The target was tubulin-specific chaperone A from Glomeromycetes.

Target sequence: MKPITRDCENLLRKENEELYISKRVLEKKIEELLDLQEQYKSYEVAMTRSLKESDGKVTQLSDSVAFFKSIIPDTRKAIASAEKSIDILENKC

Starting minibinder: SEEEEEAEEEEEELMEELLFLAIQMTKNQMAMAYVMKKIMEKKQSDDSDTDDIKKISKRAKKLFKLGRELLDEMEEVVEKTEEFIEEMEELEEE

The two are predicted to dock like this:
Amino acid sequence: MKPITRDCENLLRKENEELYISKRVLEKKIEELLDLQEQYKSYEVAMTRSLKESDGKVTQLSDSVAFFKSIIPDTRKAIASAEKSIDILENKC
Amino acid sequence: SEEEEEAEEEEEELMEELLFLAIQMTKNQMAMAYVMKKIMEKKQSDDSDTDDIKKISKRAKKLFKLGRELLDEMEEVVEKTEEFIEEMEELEEE
Repeated sequence: MKPITRDCENLLRKENEELYISKRVLEKKIEELLDLQEQYKSYEVAMTRSLKESDGKVTQLSDSVAFFKSIIPDTRKAIASAEKSIDILENKC
Repeated sequence: SEEEEEAEEEEEELMEELLFLAIQMTKNQMAMAYVMKKIMEKKQSDDSDTDDIKKISKRAKKLFKLGRELLDEMEEVVEKTEEFIEEMEELEEE
């Protein structure tokens, strides 16, 4: 009879599941940050091209304002979520 | 005219500030992703050295703070840019 052995196996399986879930959550947060990074990079490339063409139009600044107004809240949320995920992982075992 | 030259200089400065901040945010987010991957790897490898994890977590939190500061600067420059656009639109109506 091994009821203690089964309890140990259940505890180990539960810990393994918790580690797997934490990894998936952190991977998702990393993906969100990298997606935002791609958007910032695409803006950088587009703006650099516009500056080389010497356009200098107010339209380019208006497009820039729209980009930053759209992405800043998403970036703030992603950073807060990433920090929360790190706090959970750091909080122990 | 002097007013047109000043407006072209401010326009260029605003565009350069926005571009600079986007570049810094790109670097900041790449660093965040790298540090977060390192924390994940140390947790999975059954690392018994909790001091290493604390050092790396402290590094991550500095990057998060820098990211929030960059966003605050972006909001300030966006506001300045909106004011500039309004001024330029008023000049065109004349």

All structures and binding outcomes here were computed, and none was measured.

The first mutant, with alanine in place of the binder's Glu87, was predicted to form a complex no different in strength from the starting design's. Neither side chain made steady contact with the target, so the starting design remained the running best.

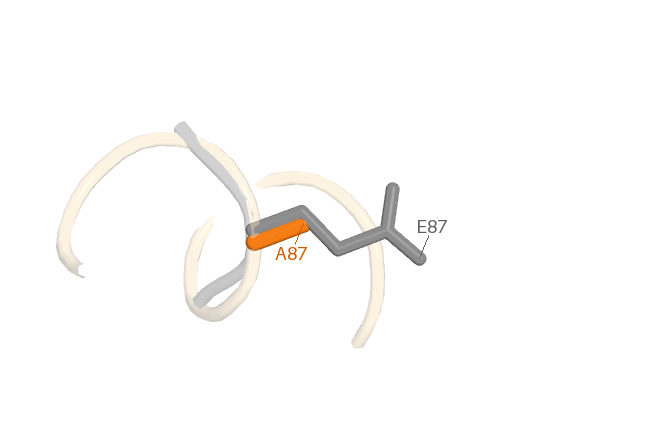
Alanine in place of Glu87, with the old side chain gray, the new one orange, and no target residue (blue in these close-ups) near enough to draw. These views use one predicted model apiece and draw its polar contacts as dashes; a bond that most other predictions lack is treated as absent in the text.

With leucine in place of Gln29, the binder appeared in the model to outbind the running best. Glutamine, on the binder's first helix, had lain against the target's Leu36, Gln37 and Tyr40 and hydrogen-bonded to the Gln37 backbone. Leucine gave up that bond, kept those neighbors and also reached Leu33, suggesting that this largely greasy patch preferred a hydrophobic partner. This mutant became the running best.

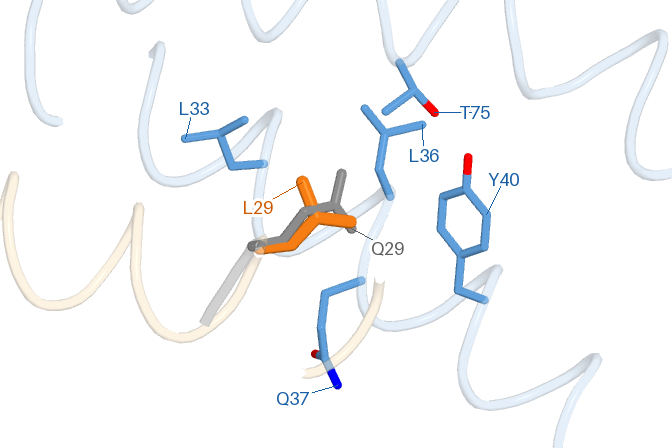
Leucine in place of Gln29, with the target's Leu33, Leu36, Gln37 and Tyr40.

Asparagine in place of Met15 left predicted binding where it was. Methionine had touched the target's Leu51, Lys57, Gln60 and Leu61. The shorter asparagine kept only the leucines, while the binder's Leu14 picked up Leu61, perhaps offsetting the loss. The mutation was not kept.

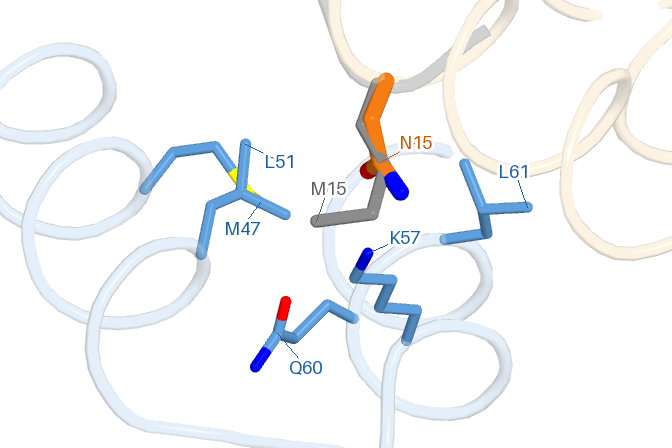
Asparagine in place of Met15, near the target's Leu51, Lys57, Gln60 and Leu61.

The complex with threonine in place of Glu11 was predicted to be about as tight as the running best's. Threonine lost a hydrogen bond to the backbone of the target's Val58, but retained Lys57 and Leu61 and added Gly56 in the loop. It looked like an even trade and was set aside.

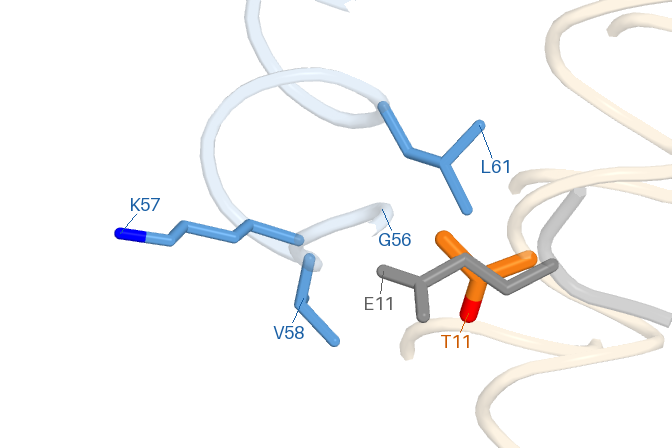
Threonine in place of Glu11, beside the target's Gly56, Lys57, Val58 and Leu61.

With lysine in place of Glu12, valine in place of Met40, methionine in place of Lys43 and serine in place of Thr81, the binder was predicted to outbind the running best. Met43 kept the target's Leu19 and Leu89 and added Ser22 and Lys23, plausibly because an uncharged chain sat more comfortably among leucines. Val40 held the same target neighbors as before: Lys23, Leu26 and Glu27. Position 12 lost its salt bridge to the target's Lys57, and position 81 lost touch with Val65. No single mutation could be credited, and all four were carried forward.

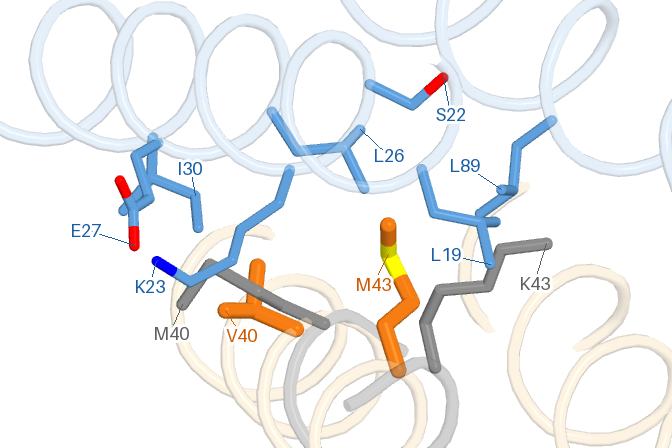
Methionine in place of Lys43 and valine in place of Met40, with the target's Leu19, Ser22, Lys23, Leu26, Glu27 and Leu89.

Lysine in place of Thr50, on the binder's second helix, did not shift modelled binding. Both residues touched only the target's terminal Cys93, so the new charge had found no partner. Threonine stayed.

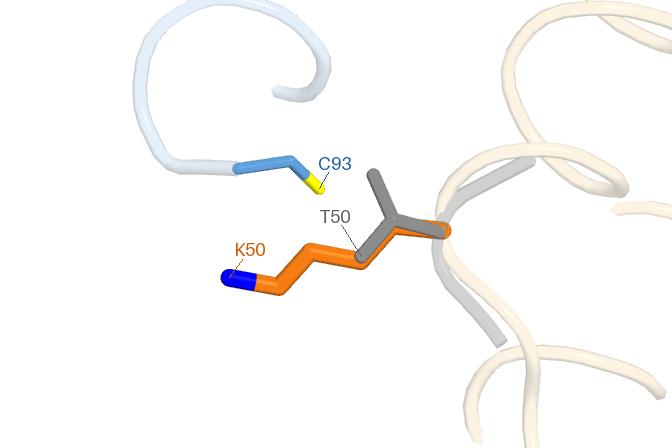
Lysine in place of Thr50, next to the target's Cys93.

The complex bearing aspartate in place of Glu75 was expected to be no tighter or looser than the running best's. The shorter acid still rested against the target's Ile72 and formed the salt bridge to Arg76, so either length seemed to serve. Glutamate was retained.

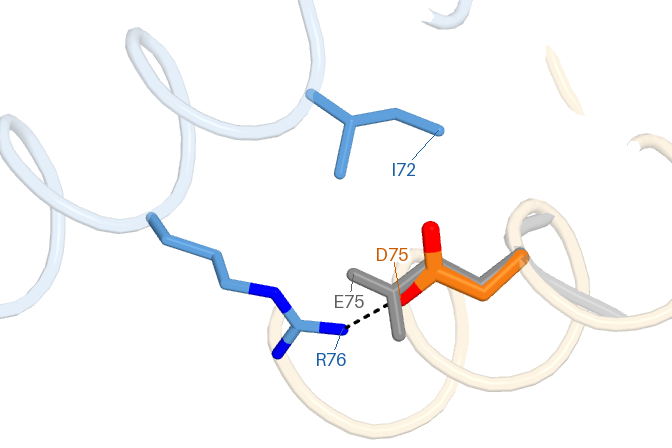
Aspartate in place of Glu75, with the target's Ile72 and Arg76.

With asparagine in place of Met15, now tried on the updated running best, the binder was predicted to match it. Asparagine gave up the target's Leu51, Gly56 and Gln60, kept Leu61, touched Met47 and hydrogen-bonded to Ser64. A polar bond apparently made up for lost packing, but the mutation was not adopted here.

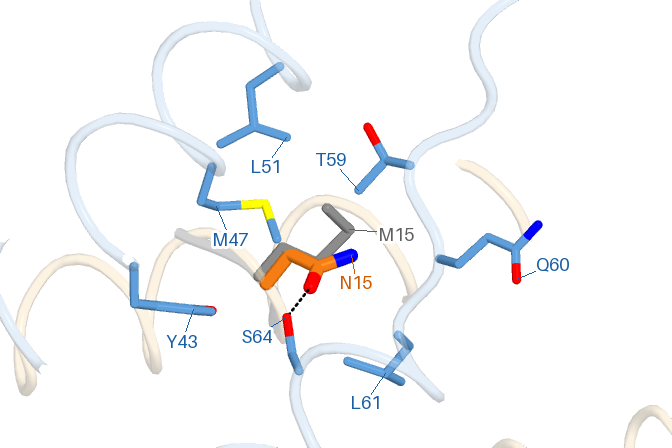
Asparagine in place of Met15, among the target's Met47, Leu51, Gln60, Leu61 and Ser64.

Histidine in place of Ile23, tyrosine in place of Lys37, alanine in place of Glu82 and tyrosine in place of Ile85 together left predicted binding about level. His23 added hydrogen bonding to the target's Glu44, and Tyr85 to the backbone of Val58 and Ser62. However, Ala82 lost the salt bridge to the target's Lys69 and contact with Val65, while Tyr37 only grazed Ile30. Gains and losses may have cancelled, and none of these was kept.

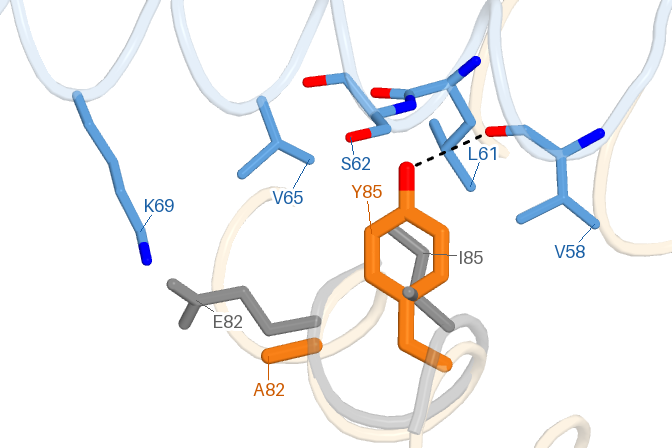
Tyrosine in place of Ile85 and alanine in place of Glu82, with the target's Val58, Leu61, Ser62, Val65 and Lys69.

The complex with alanine in place of Met43 was computed to be about as tight as the running best's. Alanine lost the target's Leu19 and Ser22 but kept Lys23 and Leu89, and the binder's Met36 gained Leu26 and Lys29. Methionine stayed, although its extra reach seemed dispensable.

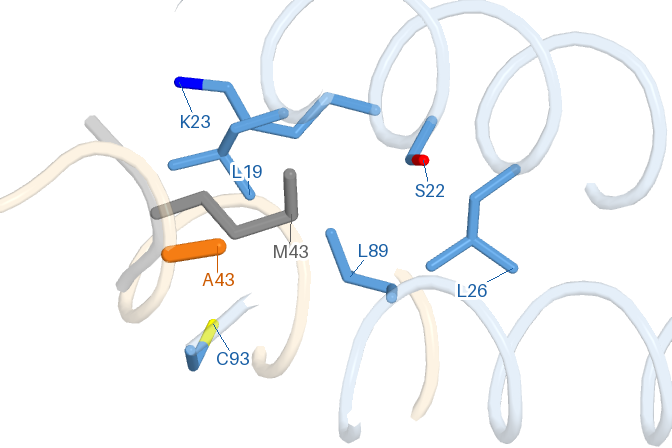
Alanine in place of Met43, near the target's Leu19, Ser22, Lys23 and Leu89.

With valine in place of Leu19, the modelled binder matched the running best. Valine kept the target's Met47 and lost Glu44, so a smaller hydrophobic residue seemed adequate. Leucine remained.

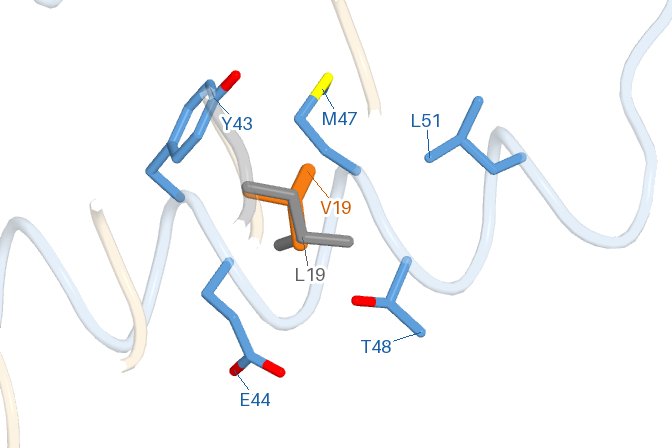
Valine in place of Leu19, with the target's Glu44 and Met47.

Tyrosine in place of Ser57, valine in place of Leu71, glutamate in place of Asp72 and glutamate in place of Ile85 made no clear difference to predicted binding. Tyr57 added the target's Ile86, but Val71 lost Ile72, and Glu72 lost the salt bridge to Arg76. Glu85 traded packing against the target's Val58 and Leu61 for a hydrogen bond to the Ser62 backbone. The contacts did not explain why these losses cost so little. The running best was unchanged.

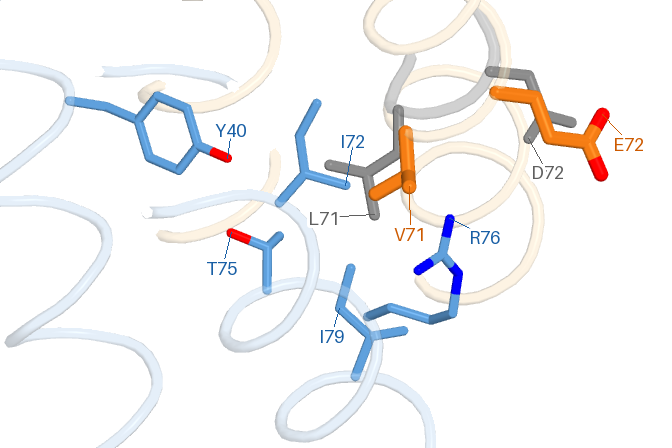
Valine in place of Leu71 and glutamate in place of Asp72, with the target's Ile72, Thr75 and Arg76.

The complex bearing threonine in place of Glu11, asparagine in place of Met15 and glycine in place of Thr26 was predicted to be tighter than the running best's. Thr11 lay against the target's Gly56, Lys57 and Leu61, Asn15 hydrogen-bonded to Ser64, and the binder's Lys12 gained a salt bridge to Asp55. Thr26 had pressed against the target's Gln37 and Lys41, whereas glycine only brushed Gln37 and Tyr40. The first two mutations had each been neutral alone, so the gain may have come from removing bulk at position 26 or from the combination. Glycine was never tested by itself. This mutant became the running best.

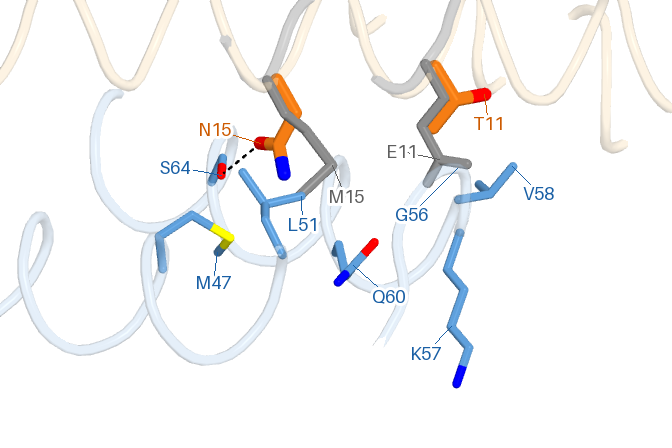
Asparagine in place of Met15 and threonine in place of Glu11, with the target's Gly56, Lys57, Val58 and Ser64.

With threonine in place of Phe84, the binder was expected to match the running best. The ring had only skimmed the target's Leu61, and threonine made no steady contact. The binder's Lys12 also lost its bridge to the target's Asp55, which cast doubt on that bridge's importance. The mutation was dropped.

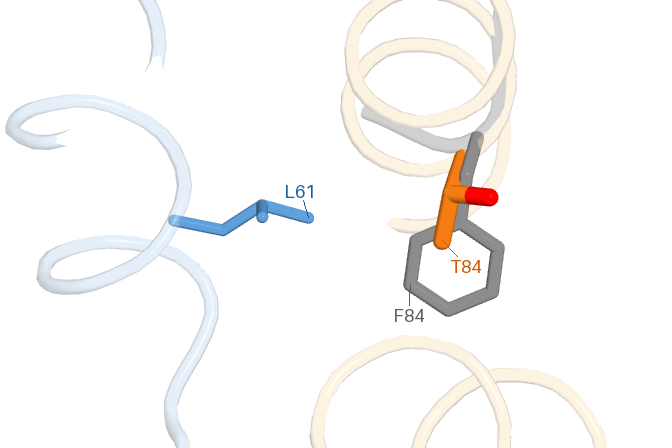
Threonine in place of Phe84, near the target's Leu61.

Glutamate in place of Leu19, leucine in place of Ala22, tyrosine in place of Met36 and phenylalanine in place of Met88 shifted predicted binding unfavorably. Glu19 hydrogen-bonded to the target's Thr48 but put a charge against Met47. Ala22 had fitted against the target's Tyr43 and Phe68, and leucine also met Tyr40, Glu44 and Phe67. Tyr36 lost the target's Leu33 while reaching Leu26, Lys29 and Ile86, and Phe88 simply kept Val58. The binder's Asn15 lost its bond to Ser64. Crowding or the misplaced charge may have outweighed the new contacts, and the set was discarded.

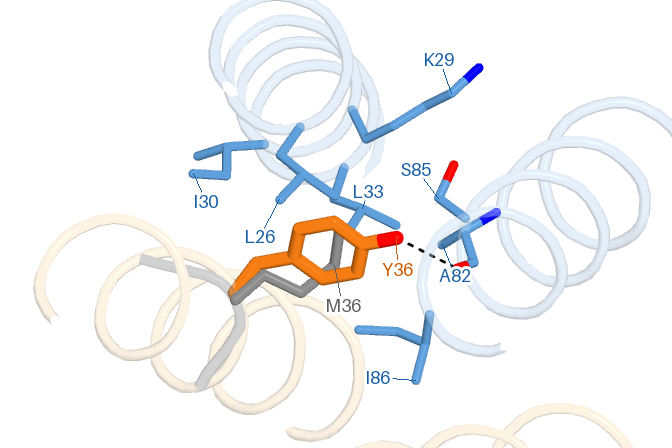
Tyrosine in place of Met36, among the target's Leu26, Lys29, Ile30, Leu33, Ala82 and Ile86.

The complex bearing glutamate in place of Leu19, tryptophan in place of Ala22, serine in place of Phe64 and lysine in place of Arg68 was predicted to be far looser than the running best's. Glu19 sat against the target's Met47 and Leu51, and Trp22 pushed in among Tyr40, Tyr43, Phe67, Phe68 and Ile71. Phe64 had covered the target's Ile79, Ala82, Glu83 and Ile86, whereas serine reached only Glu83. Lys68 preserved the salt bridge to Glu83. Uncovering that hydrophobic patch was a plausible cost. Both weakened mutants also combined an acid at position 19 with bulk at 22, though neither change was isolated. This set was discarded too.

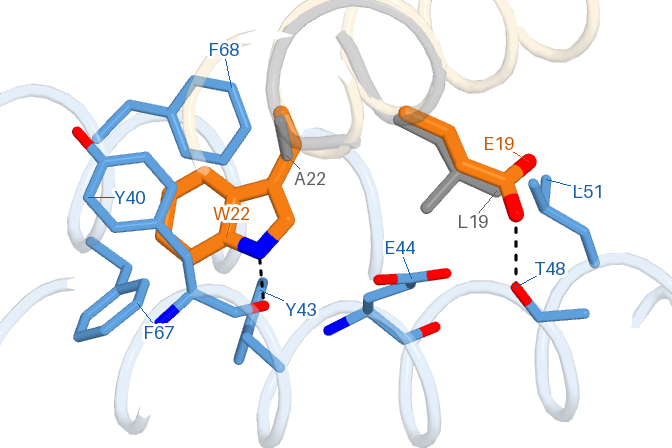
Tryptophan in place of Ala22 and glutamate in place of Leu19, with the target's Tyr40, Tyr43, Thr48, Leu51, Phe67 and Phe68.

The best design overall carried Thr11, Lys12, Asn15, Gly26, Leu29, Val40, Met43 and Ser81. It was predicted to bind far better than the starting design, with a confidently modelled interface.

Final sequence: SEEEEEAEEETKELNEELLFLAIQMGKNLMAMAYVMKKIVEKMQSDDSDTDDIKKISKRAKKLFKLGRELLDEMEEVVEKSEEFIEEMEELEEE

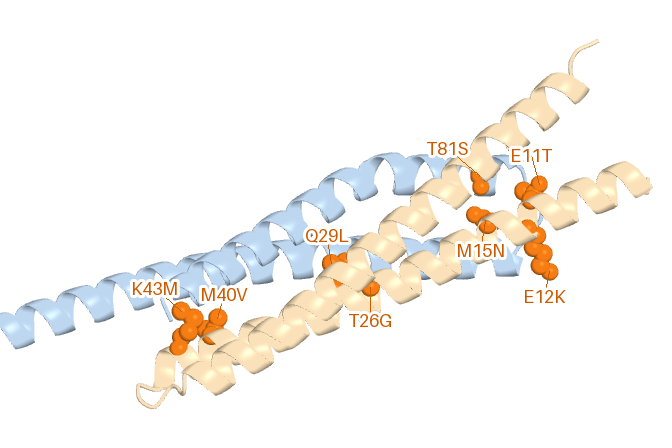
The final complex, with the target pale blue, the binder pale orange and the side chains that differ from the start as orange spheres.

Overall, the predictions favored two helices laying hydrophobic side chains along the target. The clearest preference was leucine at binder position 29, facing the target's Leu33, Leu36 and Tyr40 region. Less direct evidence supported a small residue at 22 against the target's Tyr43 and Phe68, a modest hydrophobic one at 19, and phenylalanine at 64 over Ile79, Ala82 and Ile86. Thr11, Asn15 and Gly26 were favored as a set.

The binder's Met25, Met32, Met36 and Met74 supplied further packing. Its basic residues at 61 and 68 paired with the target's Asp87, Glu90 and Glu83, and its acids at 72, 75 and 82 paired with Arg76 and Lys69, although some of these bridges seemed expendable. Binder positions 43, 50, 84 and 87 tolerated substitution. The predictions argued against combining an acid at 19 with bulk at 22, especially when Phe64 was also lost, however many new contacts the larger side chains made.